Biochemist: The target is a DUF3617 domain-containing protein from Sphingomonas.

Target sequence: MKKLLLLAPLALSACNSGPSVEATNASAKEVAEKVAASGAAPSLSPGRWEGTATITNMEIPGMPPEAAARMKGAMATGHSFANCLTPEQAKKPAADFFSGDNKDCRYDHFSMANGRLDAKMQCKSAGMTVDATMTGKFSSDNYQMTMTTKSAGAAGQPMTAHTMTLKMDARRTGECTGKETS

Starting minibinder: PVRIRLRKGNNEEDFELAEPPENEEELRLAIHLAVTQFRLLFGDPDDEPVTITVTRGGEERTFTSDGELD

Computed backbone of the complex, before any changes:
């Protein structure tokens, strides 16, 4: 009893959950190029976007404690922001939207997939090294993002040393009003 | 109240300090931190300076982040 077994090739659909980017120890330019080539950028709808940014943690070790508490209180309230996202800007990769191809920035890691961002980067600016982590969720009409920055500060400016956590919530509210584009 | 408006390209952030700064050094630090956050959030490879408008007591001062923070 010898029957020839039909070997049906498993038609494996490549389980592709959509375009993605993973990068480690990469320049901001390398990440921006990868995002542009991949199509992994979030598909934000053009229009007027409004949001709030709330500081949920702020530490300034170079200030006297009383002054640091006053600064935290002054800046702890939520900020409002608005922008006009043009059709051209909506096509830009997420790396261009945040840090761009800034030659002074380098990612320890960058991950963008399925509307989710997870990144850690280091930038040098104005005599400071700033470490930043960013996590977020993005859709066509809203996003949430949490960013934590840390710096040992600029030489001779001990009050620029800080740790700060910012939480952003934004949504598309309609068409641009013209006040966002000055 | 002290209000700070940051503008670059199509992006604008507008906020009010809940307490007035005690001195110019504290105001300068608040502006520096705000600009640092703004540039990380709305970075653009074109390297445009951030325009900063500070309103205090009905008076406005406008300057840029192009290496000229007061």
């Amino acid at each position: 009893m010898k029957k020839l077994l039909l070997l049906a090739p498993l038609a494996l659909s490549a389980c592709n959950s959509g375009p993605s980017v993973e990068a480690t120890n990469a320049s901001a330019k390398e990440v921006a190029e990868k995002v542009a080539a991949s199509g992994a950028a979030p598909s934000l709808s053009p229009g007027r976007w409004e949001g709030t940014a709330t500081i949920t943690n702020m530490e300034i070790p170079g200030m006297p404690p009383e002054a640091a508490a006053r600064m935290k209180g002054a800046m702890a309230t939520g900020h409002s922001f608005a922008n006009c996202l043009t059709p051209e800007q909506a096509k830009k990769p997420a790396a261009d939207f945040f840090s761009g191809d800034n030659k002074d920035c380098r990612y320890d890691h960058f991950s963008m997939a399925n509307g989710r961002l997870d990144a850690k980067m280091q930038c040098k600016s104005a005599g400071m090294t700033v470490d930043a982590t960013m996590t977020g969720k993005f859709s066509s009409d809203n996003y949430q993002m949490t960013m934590t920055t840390k710096s040992a500060g600029a030489a001779g400016q001990p009050m620029t040393a800080h740790t700060m956590t910012l939480k952003m919530d934004a949504r598309r509210t309609g068409e641009c009003t013209g006040k966002e584009t000055s | 109240p002290v209000r700070i408006r940051l503008r670059k390209g199509n992006n604008e952030e507008d906020f009010e300090l809940a307490e007035p700064p005690e001195n110019e050094e504290e105001l300068r630090l608040a502006i520096h931190l705000a600009v640092t956050q703004f540039r990380l959030l709305f970075g653009d490879p074109d390297d445009e300076p951030v325009t900063i408008t500070v309103t205090r007591g009905g008076e406005e001062r406008t300057f840029t982040s192009d290496g000229e923070l007061d």

Structural biologist: All the structures and binding outcomes we discuss are computed predictions, not experimental measurements.

Biochemist: What happens with N to L at position 11 and F to L at position 42?

Structural biologist: That candidate is a poorer predicted binder, so the starting design remains the incumbent. N11, on the binder's second strand, hydrogen-bonds to target N83, while helix residue F42 grazes target F97 and M168. The candidate cannot be placed reliably on the target, so its contacts offer no explanation.

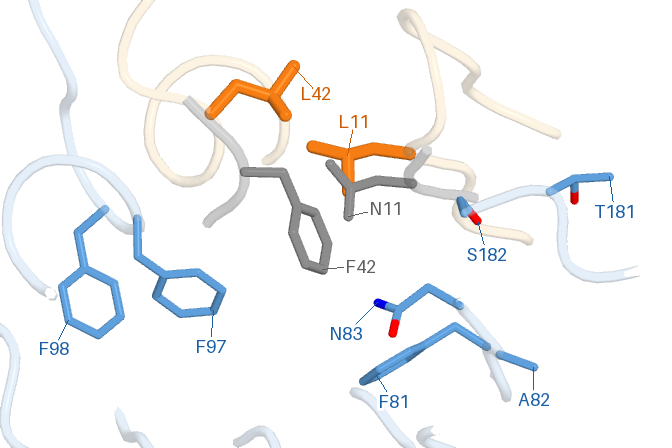
N to L at position 11 and F to L at position 42, with old side chains gray, new ones orange, and target residues including N83 and F97 blue. Throughout, dashed lines are the polar contacts of just the one model drawn; a bond that most other predictions lack is treated as absent in the text.

Biochemist: And D to V at position 44?

Structural biologist: It is predicted to bind better and becomes the incumbent. In this loop, aspartate has no stable partner, and valine only brushes target N102. Nearby, binder D46 gains hydrogen bonds to target S125 and the A126 backbone, so the benefit may be indirect. Binder N11 and L33 lose their contacts with target N83 and M164, respectively.

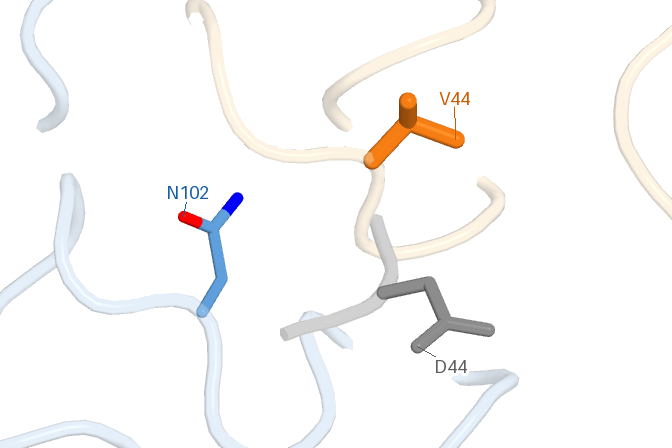
D to V at position 44 near target N102, with the old binder laid onto the new pose.

Biochemist: What about L to A at position 40?

Structural biologist: Predicted binding is worse, so leucine stays. From the helix it reaches target C123 and M147, whereas alanine meets only M147. Binder Q37 also loses its hydrogen bond to target T149. Both losses may matter in this particular design.

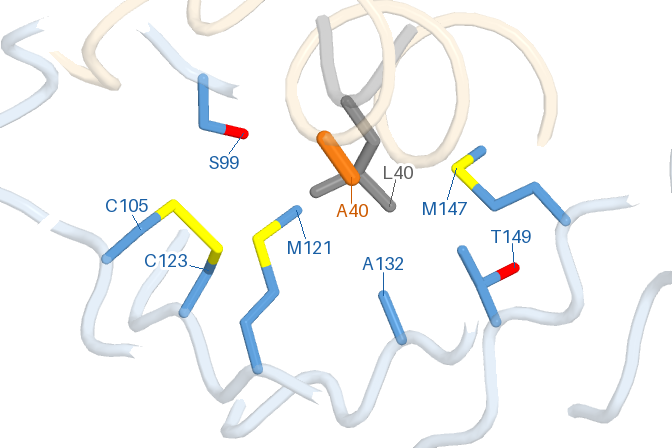
L to A at position 40, with target C123, M147 and T149.

Biochemist: How does E to D at position 12 fare?

Structural biologist: Predicted binding is essentially unchanged, and the incumbent stays. Both acids merely skim the target from the second strand, glutamate near target F81, A82 and E180, aspartate near S182.

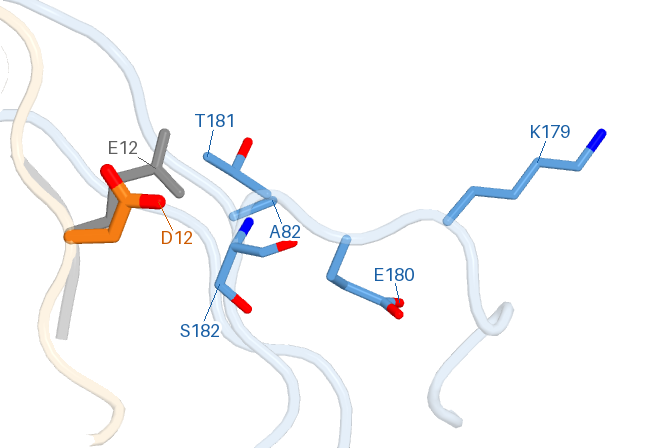
E to D at position 12, with target A82, E180 and S182.

Biochemist: Suppose we combine E to R at position 26 with P to K at position 45?

Structural biologist: The pair is predicted to bind worse and is dropped. Helix residue E26 forms a salt bridge with target R70 and lies against M71; arginine meets target M63 instead. In the loop, lysine trades proline's contact with target N102 for a salt bridge to D101. Placing like charges together near target R70 may hurt, but neither substitution is isolated.

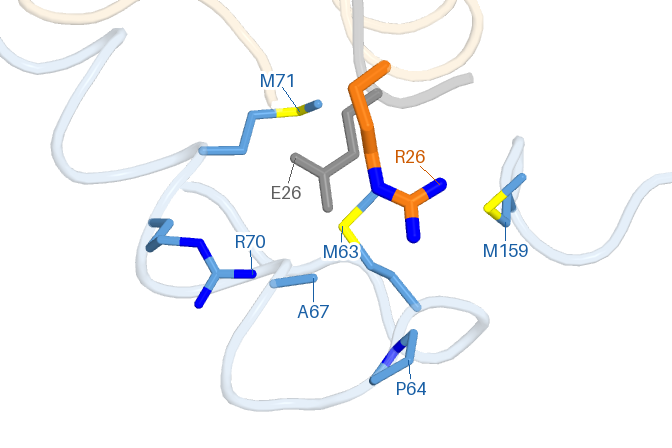
E to R at position 26, with target M63, R70 and M71.

Biochemist: And L to R at position 40 with V to L at position 44?

Structural biologist: This is a poorer predicted binder, and neither is kept. Arginine contacts target M147 and T149 but loses C123, while L44 lacks valine's light touch on target N102. Binder H32 also loses target M128 and T160. A charge may sit badly in the largely nonpolar patch around position 40, though either substitution could be responsible.

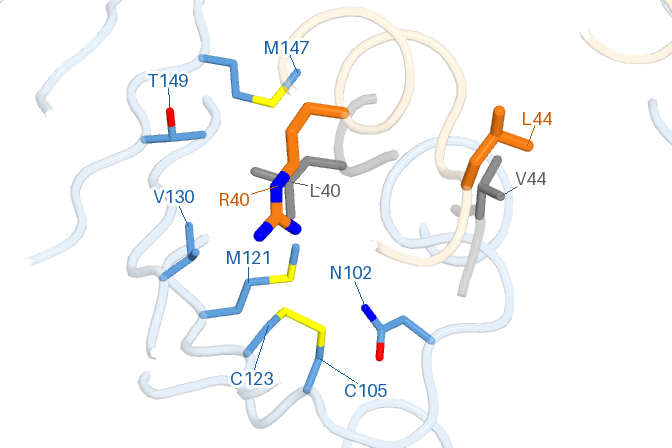
L to R at position 40 and V to L at position 44, with target N102, C123 and M147.

Biochemist: What comes of N to S at position 10 and E to M at position 13?

Structural biologist: The candidate is a far better predicted binder and takes over as incumbent. Where loop residue N10 only grazes the target, serine hydrogen-bonds to the backbone of target C84 and nestles against C84 and E180. On the strand, methionine rests on target F81 as glutamate does, but a nonpolar chain plausibly suits that ring better. The credit cannot be divided.

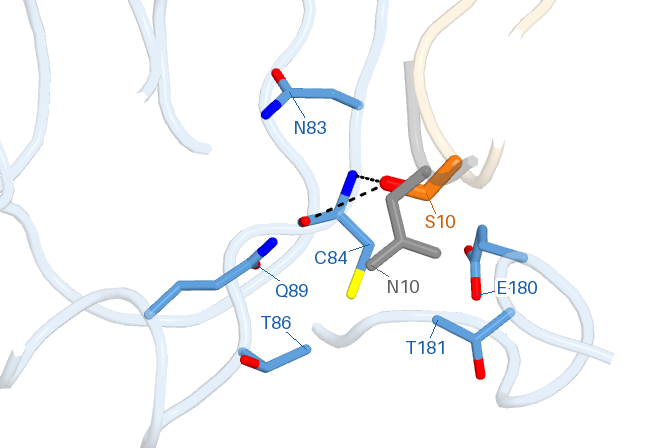
N to S at position 10, with target C84, Q89 and E180.

Biochemist: How about L to F at position 41?

Structural biologist: It is a comparable predicted binder and is not adopted. Leucine at this helix position touches target M168, and phenylalanine adds F81, F98, Y143, M145 and M147. Broader contact need not improve the prediction.

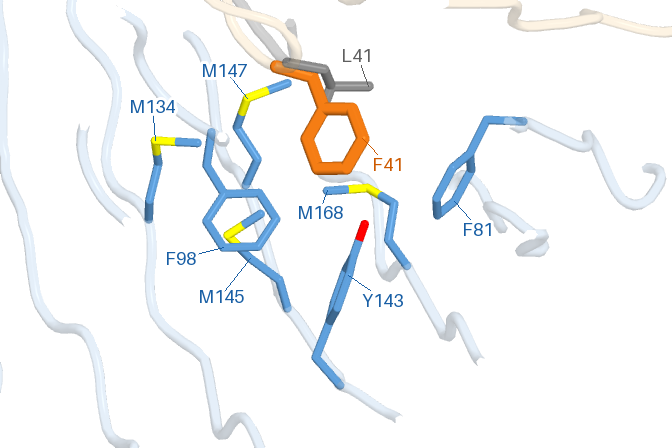
L to F at position 41, with target F81, Y143, M147 and M168.

Biochemist: What of E to D at position 12, E to D at position 16, E to P at position 19 and D to L at position 46?

Structural biologist: Together they leave predicted binding about level, so none carries forward. The shortened strand residues keep their backbone hydrogen bonds to target A82 and H79, and the loop proline settles against target A74. L46 loses aspartate's bond to target A126 but lies against C123, K124, S125 and M128. Gains and losses may cancel.

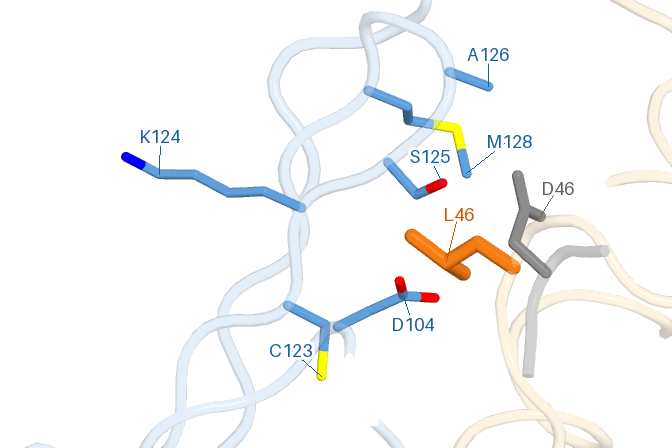
D to L at position 46, with target K124, S125, A126 and M128.

Biochemist: And D to S at position 47?

Structural biologist: It is predicted to bind about as well, and aspartate stays. This loop position gives up a salt bridge with target K103 for a faint contact with D104, suggesting that the bridge contributes little.

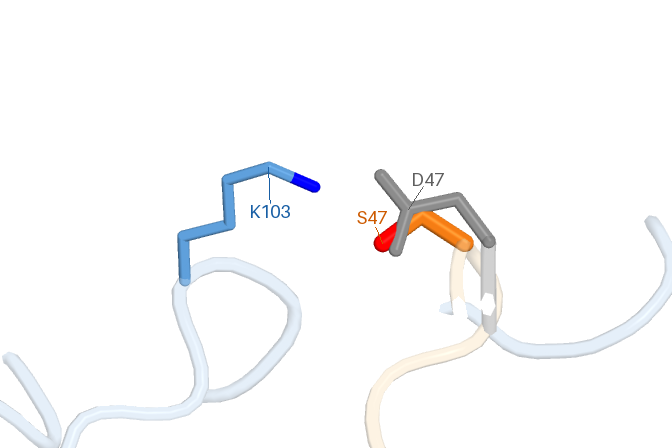
D to S at position 47, beside target K103.

Biochemist: What does E to F at position 25 do?

Structural biologist: Predicted binding hardly moves, and the incumbent holds. Either side chain leans from the helix onto target M159, so the ring finds no new partner.

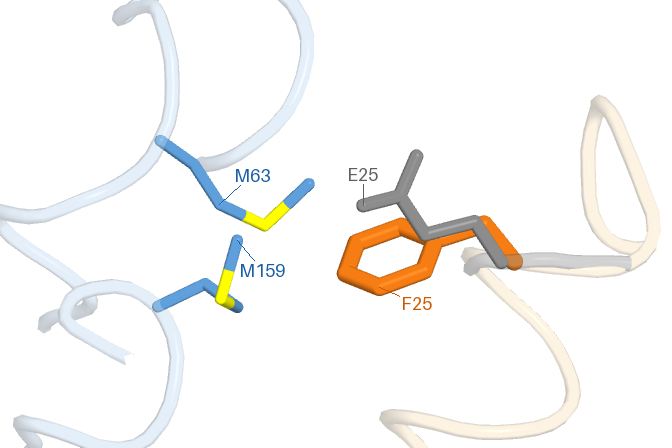
E to F at position 25, with target M63 and M159.

Biochemist: And L to R at position 41?

Structural biologist: It is a similar predicted binder, so leucine remains. Arginine keeps the contact with target M168, adds F97 and M145, and hydrogen-bonds to Y143 and the D96 backbone. Those polar partners may offset the cost of putting a charge among nonpolar residues.

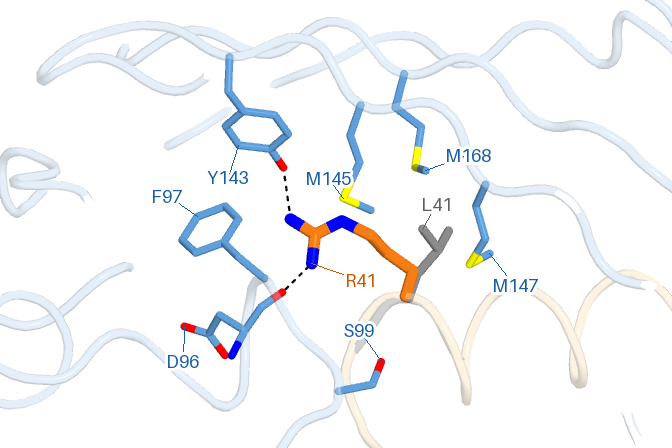
L to R at position 41, with target D96, F97, Y143 and M168.

Biochemist: What about L to A at position 40 alongside D to S at position 46?

Structural biologist: The pair makes no clear difference to predicted binding and is set aside. Alanine keeps target M147 but loses C123 and T149. Serine loses the bond to target A126 while hydrogen-bonding to D104 and S125. Binder T36 and Q37 gain packing against target V130 and T149, which might compensate for the missing leucine.

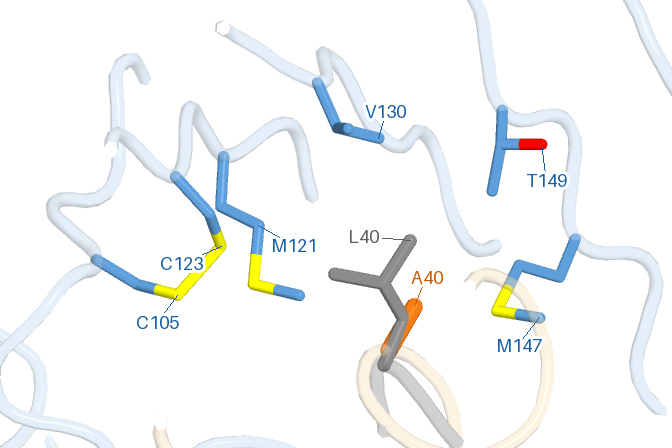
L to A at position 40, with target C123, V130, M147 and T149.

Biochemist: How does D to S at position 46 fare with R to E at position 56?

Structural biologist: That candidate is predicted to bind much like the incumbent, so neither substitution is kept. In the loop, serine again gives up the bond to target A126, but it stays against S125 and adds a hydrogen bond to D104, perhaps an even trade. Position 56, on the binder's third strand, has no consistent target partner with either charge.

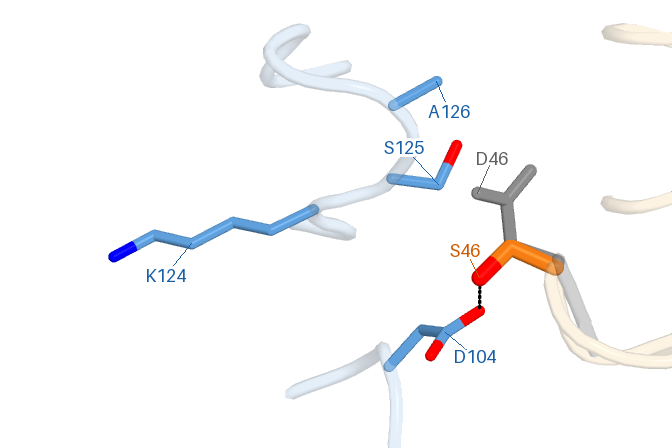
D to S at position 46, with target D104, S125 and A126.

Biochemist: And D to N at position 14, L to A at position 40, L to F at position 41 and D to N at position 70?

Structural biologist: This candidate is predicted to bind better and becomes the incumbent. N14 keeps the strand's backbone pairing with target S80 and adds a side-chain hydrogen bond to it. A40 retains only target M147, while F41 extends beyond target M168 to F81, Y143, M145 and M147. Position 70 has no lasting contact either way. A small residue may complement the neighboring ring, but no substitution can claim the gain alone.

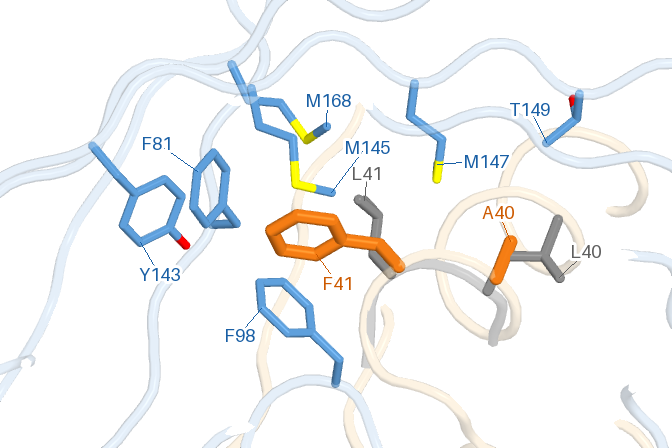
L to F at position 41 and L to A at position 40, with target F81, Y143, M145, M147 and M168.

Biochemist: Which design is best overall?

Structural biologist: This incumbent, a far better predicted binder than the start, with a confidently modelled interface. It carries S10, M13, N14, A40, F41, V44 and N70.

Final sequence: PVRIRLRKGSNEMNFELAEPPENEEELRLAIHLAVTQFRAFFGVPDDEPVTITVTRGGEERTFTSDGELN

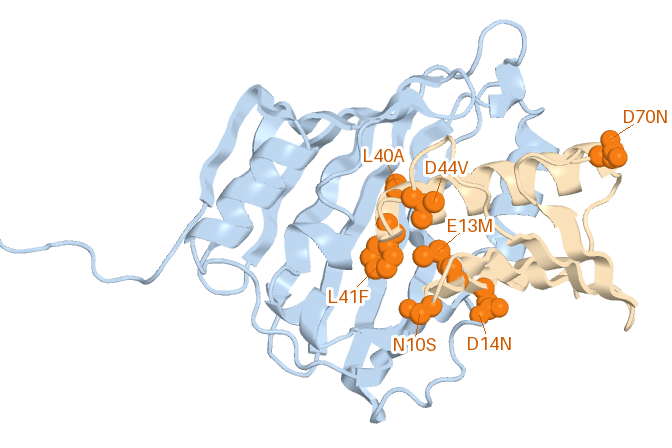
The final complex, with the target pale blue, the binder pale orange and side chains that differ from the start as orange spheres.

Biochemist: So what does this target want from a binder?

Structural biologist: The predictions favor a strand and adjoining loop whose backbone, at positions 12, 14 and 18, pairs with target A82, S80 and A74. The largest gain comes with small, polar S10 by target C84 together with nonpolar M13 on target F81.

They also favor nonpolar side chains at binder positions 15, 17, 29 and 33 against the methionine-rich surface, acids at 22 and 26 facing target R70, and valine over aspartate at 44. Position 41 accepts leucine, phenylalanine or arginine, while 12, 25, 46 and 47 tolerate the replacements tried.

Alanine at 40 depends on context: it worsens predicted binding alone, yet appears beside F41 in the best design. The predictions argue against arginine at 26 or 40 and paired leucines at 11 and 42, although each of those warnings rests on a combined change.